An antibody against this site on a DUF2087 domain-containing protein from Alphaproteobacteria faces mixed chemistry. Acidic side chains, which are costly to take out of water, lie among tyrosines and a proline that offer nonpolar surface.

Target sequence: MLGMQDKTIDNALLALRKQIIRAGGKGLNHVEVLLRQRGVDMPRVMPPKRQDAAKRGHMRLLVLEALIDGPKPLTGIAEYVSARRPEIDYSVAYTRCGQCLAKLRNAGRVRREGRMWRNRR

Starting antibody Fv: VH: EVQLVESGGGLVQPKGSLKLSCATSGFTFSKYIMHWVRQAPGKDLEWVARILYSSFDYATYYAASVKDRITISRDDSQSMLYLEMNSLRSEDTAMYYCVRQSLSGNRYMLEFWGQGTTLTVSS VL: EIQMTQTTSSLSASLGDRVTISCRASQDILHHLNWYQQQPDGAVKLLIYYTSNLHSGVPSRFSGSGSGTDYSLTITNLEQEDIATYFCQQRFDYPLTFGGGTKLEIK

Computed backbone of the complex, before any changes:
């Protein structure tokens, strides 16, 4: 029984701290002051990953979608993708599409004929 | 018919503030990326800022020359684009154009330009 | 940022002539180059996008070409309404940047 309520309080404060760090809310300083006063070790909380990881998955779908109506060169695929990702520069879209196509080719999902890329039928 | 009508220009003292407006009509404003472009007297066109639409959280991007002094914003319910400018300098004297980017899969075009509104910063 | 250079600041030509306006980018922009016409009153309209595509309503006497760093706008059979300043603009990366313009006058 010793320390059961204290562990519940500490775990709730740690959970709230994690919420605030990840969601960007108010009160982080107050929660951390309380945890320090209670002698609780505060583990490192990684900030939310940049949207790059989620956008890479969406990027792969857009690249494959660009090839539905026929083969395209990298520039054409990057144009399709950049129109649907207006928050990034064309040069970034071009680079990411090239990287994405290389991975899709290695996985057997697309193939390259000269400068043209195409879906596997 | 697509219309972009800028207003709110005028004479302002250095370090002053001004908010430009662009009233739009003839298209579904909320679906379009919008820009401000300016031209100082006798100088080149200079891109100033752009704002995305709601699907991209209205993300903004600014030219380095105006970053931290200028805010682009929009009101989709009223089909209005804004440019709020603070700490004005003589180099901000220019004609300011409201510009609509193309919609369809061809994002490459600054397709429609307003007639512009003139801001003069007194020296 | 990408610098756009139009070395010719003004041109004079006769009605019916052919002119070519040059534009150079400070790096390869992979055809991401547009041309704009600015009237004497300040009105701006898009002429050509992605190097060579005519925007809707633009007369076929306008054409664009180029690749890499070197691009051009060609106007054939010059007409009076072609009195304007012509700007190139890259849309490869932000900030979007424009050339200094080429003012065309007709004798």
């Amino acid at each position: 029984m010793l320390g059961m309520q204290d562990k519940t309080i500490d775990n709730a404060l740690l959970a709230l701290r994690k919420q605030i760090i990840r969601a960007g809310g108010k009160g982080l300083n107050h929660v951390e002051v309380l945890l320090r006063q209670r002698g609780v070790d505060m583990p490192r909380v990684m900030p939310p990953k940049r949207q790059d990881a989620a956008k890479r998955g969406h990027m792969r779908l857009l690249v494959l979608e660009a090839l539905i109506d026929g083969p395209k060169p990298l520039t054409g695929i990057a144009e399709y993708v950049s129109a649907r990702r207006p928050e990034i520069d064309y040069s970034v879209a071009y680079t990411r599409c090239g990287q994405c196509l290389a991975k899709l080719r290695n996985a057997g999902r697309v193939r390259r004929e000269g400068r043209m890329w195409r879906n596997r039928r | 018919e697509v219309q972009l009508v800028e207003s709110g220009g005028g004479l302002v003292q250095p370090k002053g503030s001004l908010k430009l407006s662009c009233a739009t009509s003839g298209f579904t404003f909320s679906k379009y990326i919008m820009h401000w472009v300016r031209q100082a007297p006798g100088k080149d066109l200079e891109w100033v800022a752009r704002i995305l639409y709601s699907s991209f959280d209205y993300a903004t991007y600014y030219a380095a020359s105006v970053k931290d002094r200028i805010t682009i914003s929009r009101d989709d319910s009223q089909s209005m684009l804004y440019l709020e400018m603070n700490s004005l300098r003589s180099e901000d004297t220019a004609m300011y154009y409201c510009v609509r980017q193309s919609l369809s899969g061809n994002r490459y075009m600054l397709e429609f330009w307003g007639q512009g509104t003139t801001l003069t910063v007194s020296s | 940022e990408i610098q756009m250079t139009q070395t010719t600041s003004s041109l004079s030509a006769s009605l019916g002539d052919r002119v070519t306006i040059s534009c150079r980018a400070s790096q390869d922009i992979l055809h991401h180059l547009n041309w704009y016409q600015q009237q004497p009153d300040g009105a701006v309209k898009l002429l050509i996008y992605y190097t060579s595509n005519l925007h809707s309503g633009v007369p076929s006497r306008f054409s664009g070409s180029g690749s890499g760093t070197d691009y051009s706008l060609t106007i054939t059979n010059l007409e009076q309404e072609d009195i304007a300043t012509y700007f190139c603009q890259q849309r490869f990366d932000y900030p979007l940047t424009f050339g200094g313009g080429t003012k065309l006058e007709i004798k």

All structures and binding effects here are computed, not measured, and may be mistaken. Numbering is sequential along each chain, and antibody residues are marked heavy or light. Each mutant is compared with the parent sequence, the best design up to that point.

## Mutant 1

Q: Heavy K31, in CDR-H1, has no steady target contact. Should I worry about binding after K31->D?

A: Yes, binding is predicted to worsen, and no reliable bound structure emerges. The contacts do not explain this, though added negative charge may suit an acidic site poorly.

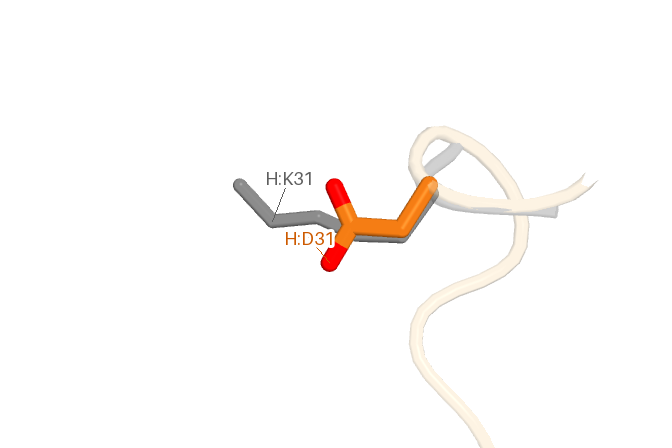
Heavy K31->D, old side chain gray and new orange; target residues, blue in other close-ups, are too distant to appear. These views use one predicted model apiece and draw its polar contacts as dashes; the discussion ignores those that don't recur across predictions.

## Mutant 2

Q: Heavy R107 (CDR-H3) rests on target A83, and light H32 (CDR-L1) on target Y90. Does binding go down after heavy R107->N with light H32->I?

A: Yes, predicted binding drops sharply, and the antibody's placement becomes uncertain. Either substitution could be responsible.

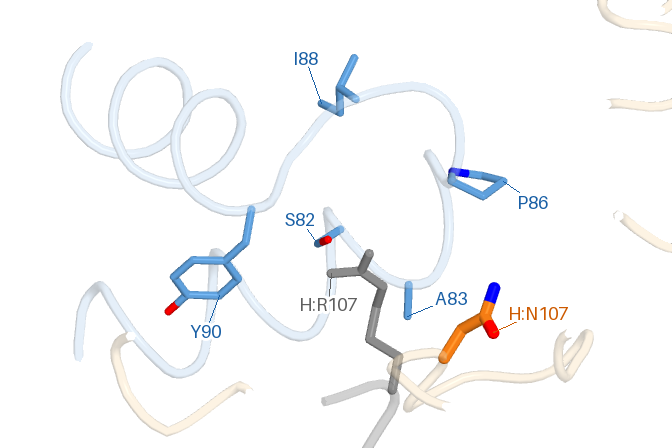
Heavy R107->N with target S82, A83, P86, I88 and Y90.

## Mutant 3

Q: Heavy G105 (CDR-H3) grazes target E79 and A83, while light R91 (CDR-L3) grazes target Y90. Do heavy G105->N and light R91->I make a better or worse binder?

A: A much worse one is predicted, with no dependable binding mode. The heavy loop may need glycine's flexibility, but neither substitution is isolated.

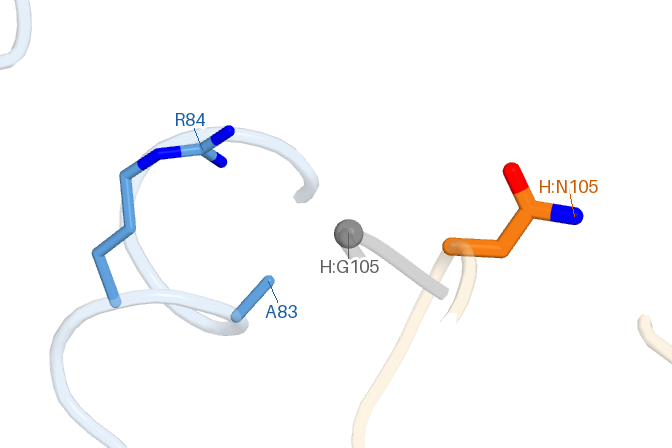
Heavy G105->N overlaid on the parent pose, near target A83 and R84.

## Mutant 4

Q: The backbone of light Y94 (CDR-L3) hydrogen-bonds to target D89. Is binding preserved with light Y94->Q?

A: No, modelled binding is greatly reduced and the geometry is unclear. Glutamine offers the same backbone, so the ring may help support the loop.

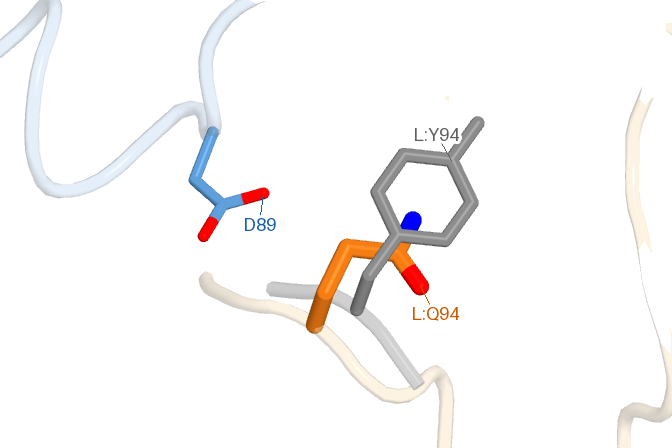
Light Y94->Q beside target D89.

## Mutant 5

Q: Heavy Y108 (CDR-H3) lies against target E79. Does Y108->S strengthen the antibody's hold?

A: No, the computed hold weakens, without a trustworthy pose. Serine may be too small or polar to replace the ring.

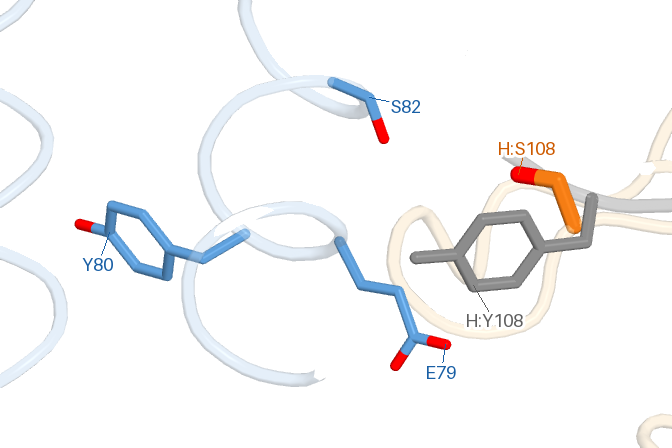
Heavy Y108->S with target E79, Y80 and S82.

## Mutant 6

Q: Light H32 sits against target Y90. Is H32->F cause for concern?

A: Yes, binding is predicted to worsen greatly, leaving the placement unsettled. Phenylalanine is also aromatic, so histidine's polarity or smaller size probably matters.

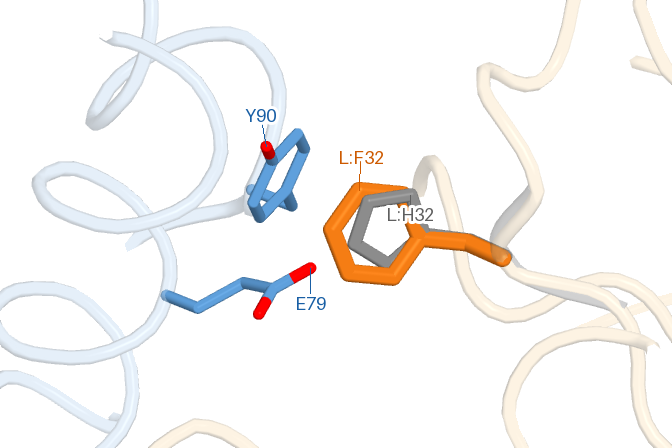
Light H32->F overlaid on the parent pose, near target E79 and Y90.

## Mutant 7

Q: Heavy R50 (CDR-H2) only brushes target P86 and E87. Does binding fall after R50->L?

A: Yes, predicted binding falls steeply, with no convincing complex. Arginine's positive charge may complement target E87 even without close contact.

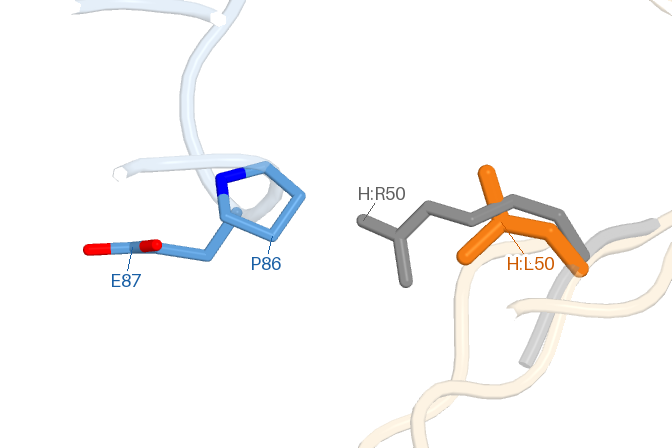
Heavy R50->L overlaid on the parent pose, near target P86 and E87.

## Mutant 8

Q: Heavy R50 skims target P86 and E87, while light Y50 (CDR-L2) leans on target E79 and hydrogen-bonds to it. Is the binder better or worse with heavy R50->N and light Y50->K?

A: Far worse in the prediction, and its orientation is uncertain. Losing the arginine may suffice, as mutant 7 suggests, so the lysine's effect is unknown.

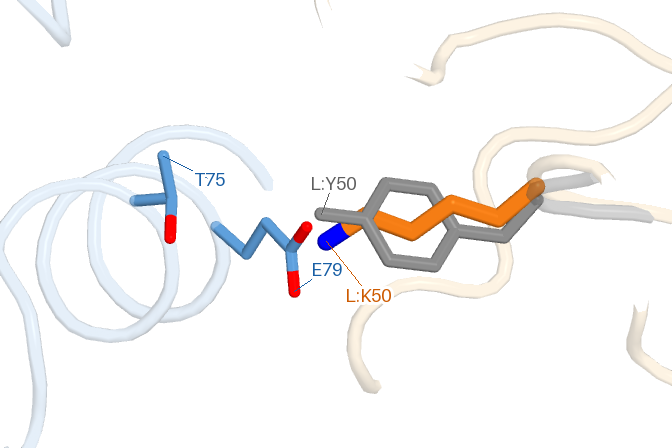
Light Y50->K overlaid on the parent pose, near target T75 and E79.

## Mutant 9

Q: Light H32 touches target Y90. Light F92 (CDR-L3) covers target Y90 and S91, pairing backbones with Y90. Is binding retained with light H32->F and F92->L?

A: No, it is expected to be much reduced, with no reliable pose. H32->F does this alone, so leucine cannot be judged.

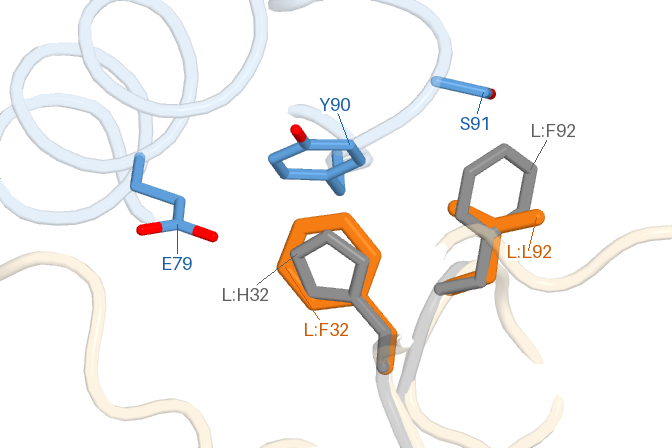
Light F92->L and H32->F overlaid on the parent pose, near target E79, Y90 and S91.

## Mutant 10

Q: Light L30 (CDR-L1) nestles against target Y94. Does L30->F tighten binding?

A: No, modelled binding is far weaker and the complex is poorly defined. The larger, rigid ring may crowd the target's tyrosine.

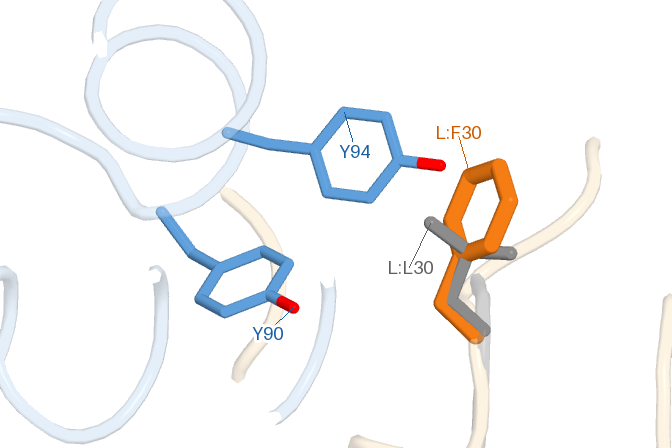
Light L30->F overlaid on the parent pose, near target Y90 and Y94.

## Mutant 11

Q: Heavy F56 (CDR-H2) covers target P86 and E87, and light Y50 hydrogen-bonds to target E79. Should heavy F56->S with light Y50->V worry me?

A: Yes, a large loss is predicted, without a clear binding mode. Serine offers little nonpolar surface and valine's side chain cannot hydrogen-bond; either could matter.

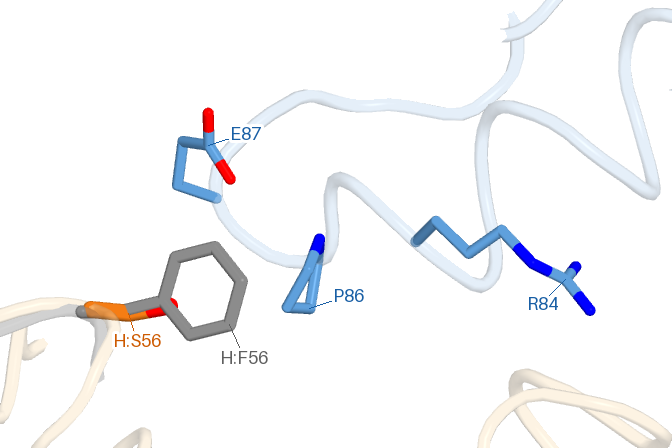
Heavy F56->S overlaid on the parent pose, near target R84, P86 and E87.

## Mutant 12

Q: Heavy L52 (CDR-H2) rests on target P86 and E87, and light Y50 bonds to target E79. Does binding go down after heavy L52->I with light Y50->Q?

A: No, predicted binding stays about level, and the starting design remains the parent sequence. Isoleucine keeps leucine's contacts, while glutamine keeps the hydrogen bond without the ring's packing. The antibody shifts, letting heavy Y108 touch target S82 and hydrogen-bond to the backbone of S82 and A83, which may compensate.

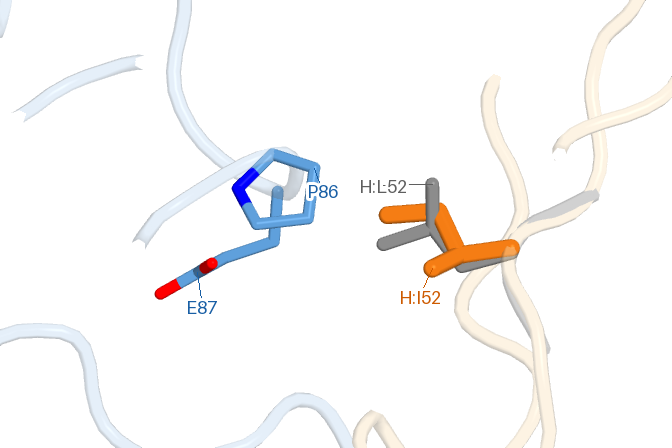
Heavy L52->I in the new pose, with target P86 and E87.

## Mutant 13

Q: Heavy L52 contacts target P86 and E87. Does L52->M give a better or worse binder?

A: A much worse one is predicted, with doubtful placement. A compact, branched side chain may fit the proline better than flexible methionine.

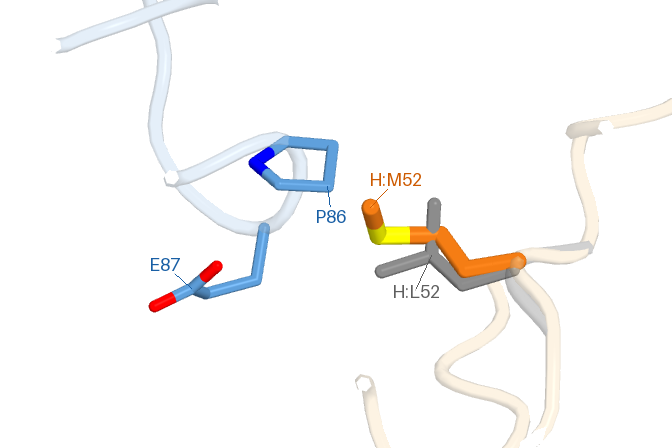
Heavy L52->M overlaid on the parent pose, near target P86 and E87.

## Mutant 14

Q: Light D93 (CDR-L3) lies against target D89, also an acid, and hydrogen-bonds to the backbone and side chain of target S91. Is binding preserved with D93->K?

A: It is predicted to be preserved and greatly improved, so this mutant becomes the parent sequence. In a shifted pose, lysine rests on target S91 without those hydrogen bonds, and light Y94 settles against target D89. Relieving charge repulsion probably outweighs the lost bonds.

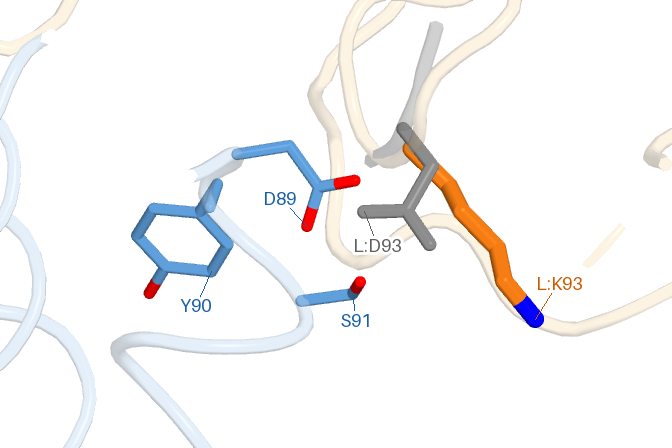
Light D93->K with target D89, Y90 and S91.

## Mutant 15

Q: Light R91 makes only glancing contact with target Y90. Does R91->S strengthen binding?

A: Yes, computed binding strengthens, and the substitution is kept. Serine also just grazes Y90, but the antibody moves and heavy R50 hydrogen-bonds to the backbone of target E87. The smaller residue may help indirectly by allowing this adjustment.

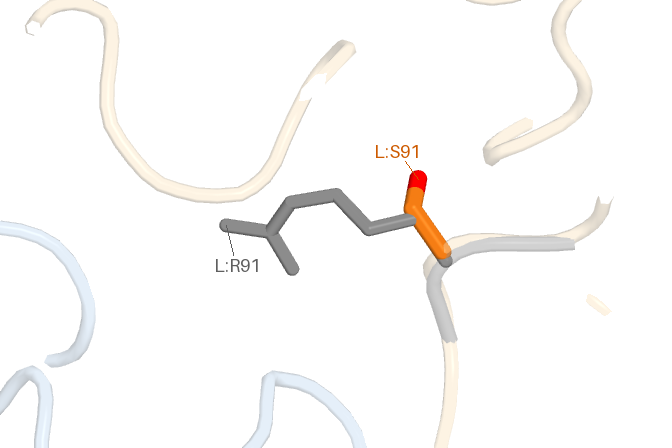
Light R91->S in the new pose, with no target residue close enough to draw.

## Mutant 16

Q: In CDR-H3, heavy N106 brushes target E79, and heavy Y108 now lacks steady target contact. Should I worry about N106->G with Y108->L?

A: No, binding is predicted to improve, and both join the parent sequence. The pose changes, with glycine skimming target E79, S82, A83 and Y90 while leucine makes no lasting contact. Glycine may let the loop approach more closely, but neither substitution can be credited alone.

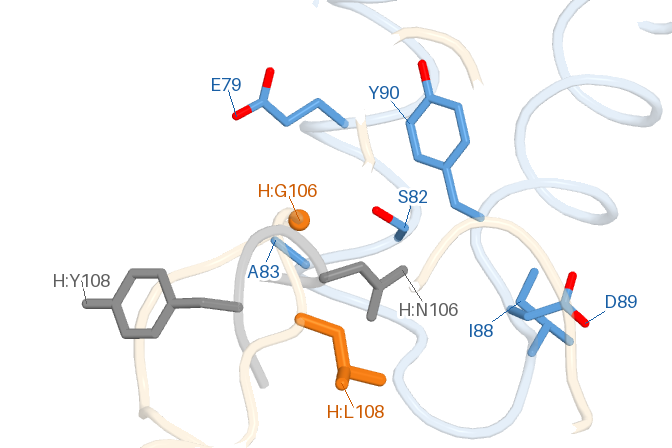
Heavy N106->G and Y108->L with target E79, S82, A83, I88, D89 and Y90.

## Mutant 17

Q: Heavy F56 covers target P86 and E87, while light Y94 touches target D89 and bonds to it through its own backbone. Does binding decline after heavy F56->D with light Y94->E?

A: Yes, predicted binding declines, so neither is kept. Light E94 retains the tyrosine's contacts, and heavy D56 forms a salt bridge with target R44 but sits near target E87. As the antibody shifts, heavy R50 and Y61 hydrogen-bond to the backbone of target P86 and E87 respectively, heavy Y53 meets P86, and light K93 loses its packing against target D89. Repulsion and lost aromatic surface may outweigh the gains.

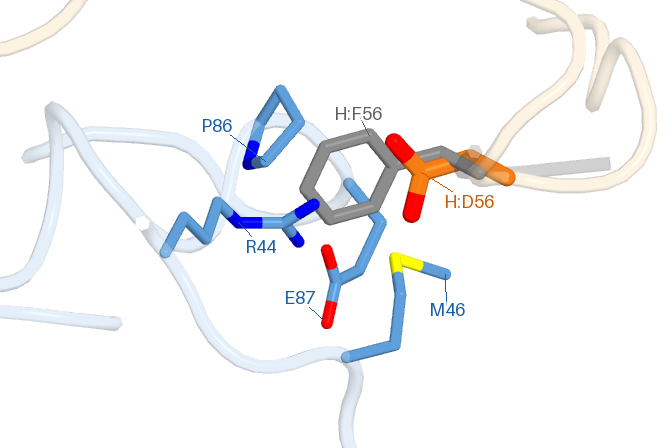
Heavy F56->D in the new pose, with target R44, M46, P86 and E87.

## What this target wants

The best design carries light D93->K and R91->S with heavy N106->G and Y108->L. It is predicted to bind far better than the start, with a confidently modelled interface.

Final sequence: VH: EVQLVESGGGLVQPKGSLKLSCATSGFTFSKYIMHWVRQAPGKDLEWVARILYSSFDYATYYAASVKDRITISRDDSQSMLYLEMNSLRSEDTAMYYCVRQSLSGGRLMLEFWGQGTTLTVSS VL: EIQMTQTTSSLSASLGDRVTISCRASQDILHHLNWYQQQPDGAVKLLIYYTSNLHSGVPSRFSGSGSGTDYSLTITNLEQEDIATYFCQQSFKYPLTFGGGTKLEIK

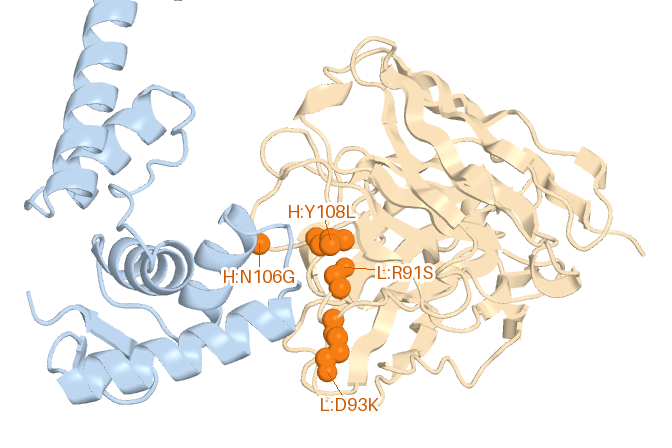
The final complex, target pale blue and antibody pale orange, with substituted side chains as orange spheres.

The predictions favor nonpolar cover for target P86 from heavy I33, a branched residue at heavy 52, and heavy F56. Light L30 meets target Y94, and light H32 and F92 meet target Y90, with F92 also pairing backbones with target Y90 and S91. Light Y94 holds target D89.

They also favor a basic residue by each acid: heavy R107 in a salt bridge with target E79, heavy R50 at the backbone of target E87, and light K93 beside target D89. Small side chains appear to suit light 91 and heavy 106, the latter tested only alongside heavy L108.

The predictions argue against acids near the target's acidic loop, phenylalanine at light 30 or 32, methionine at heavy 52, and removal of heavy R50 or light Y94.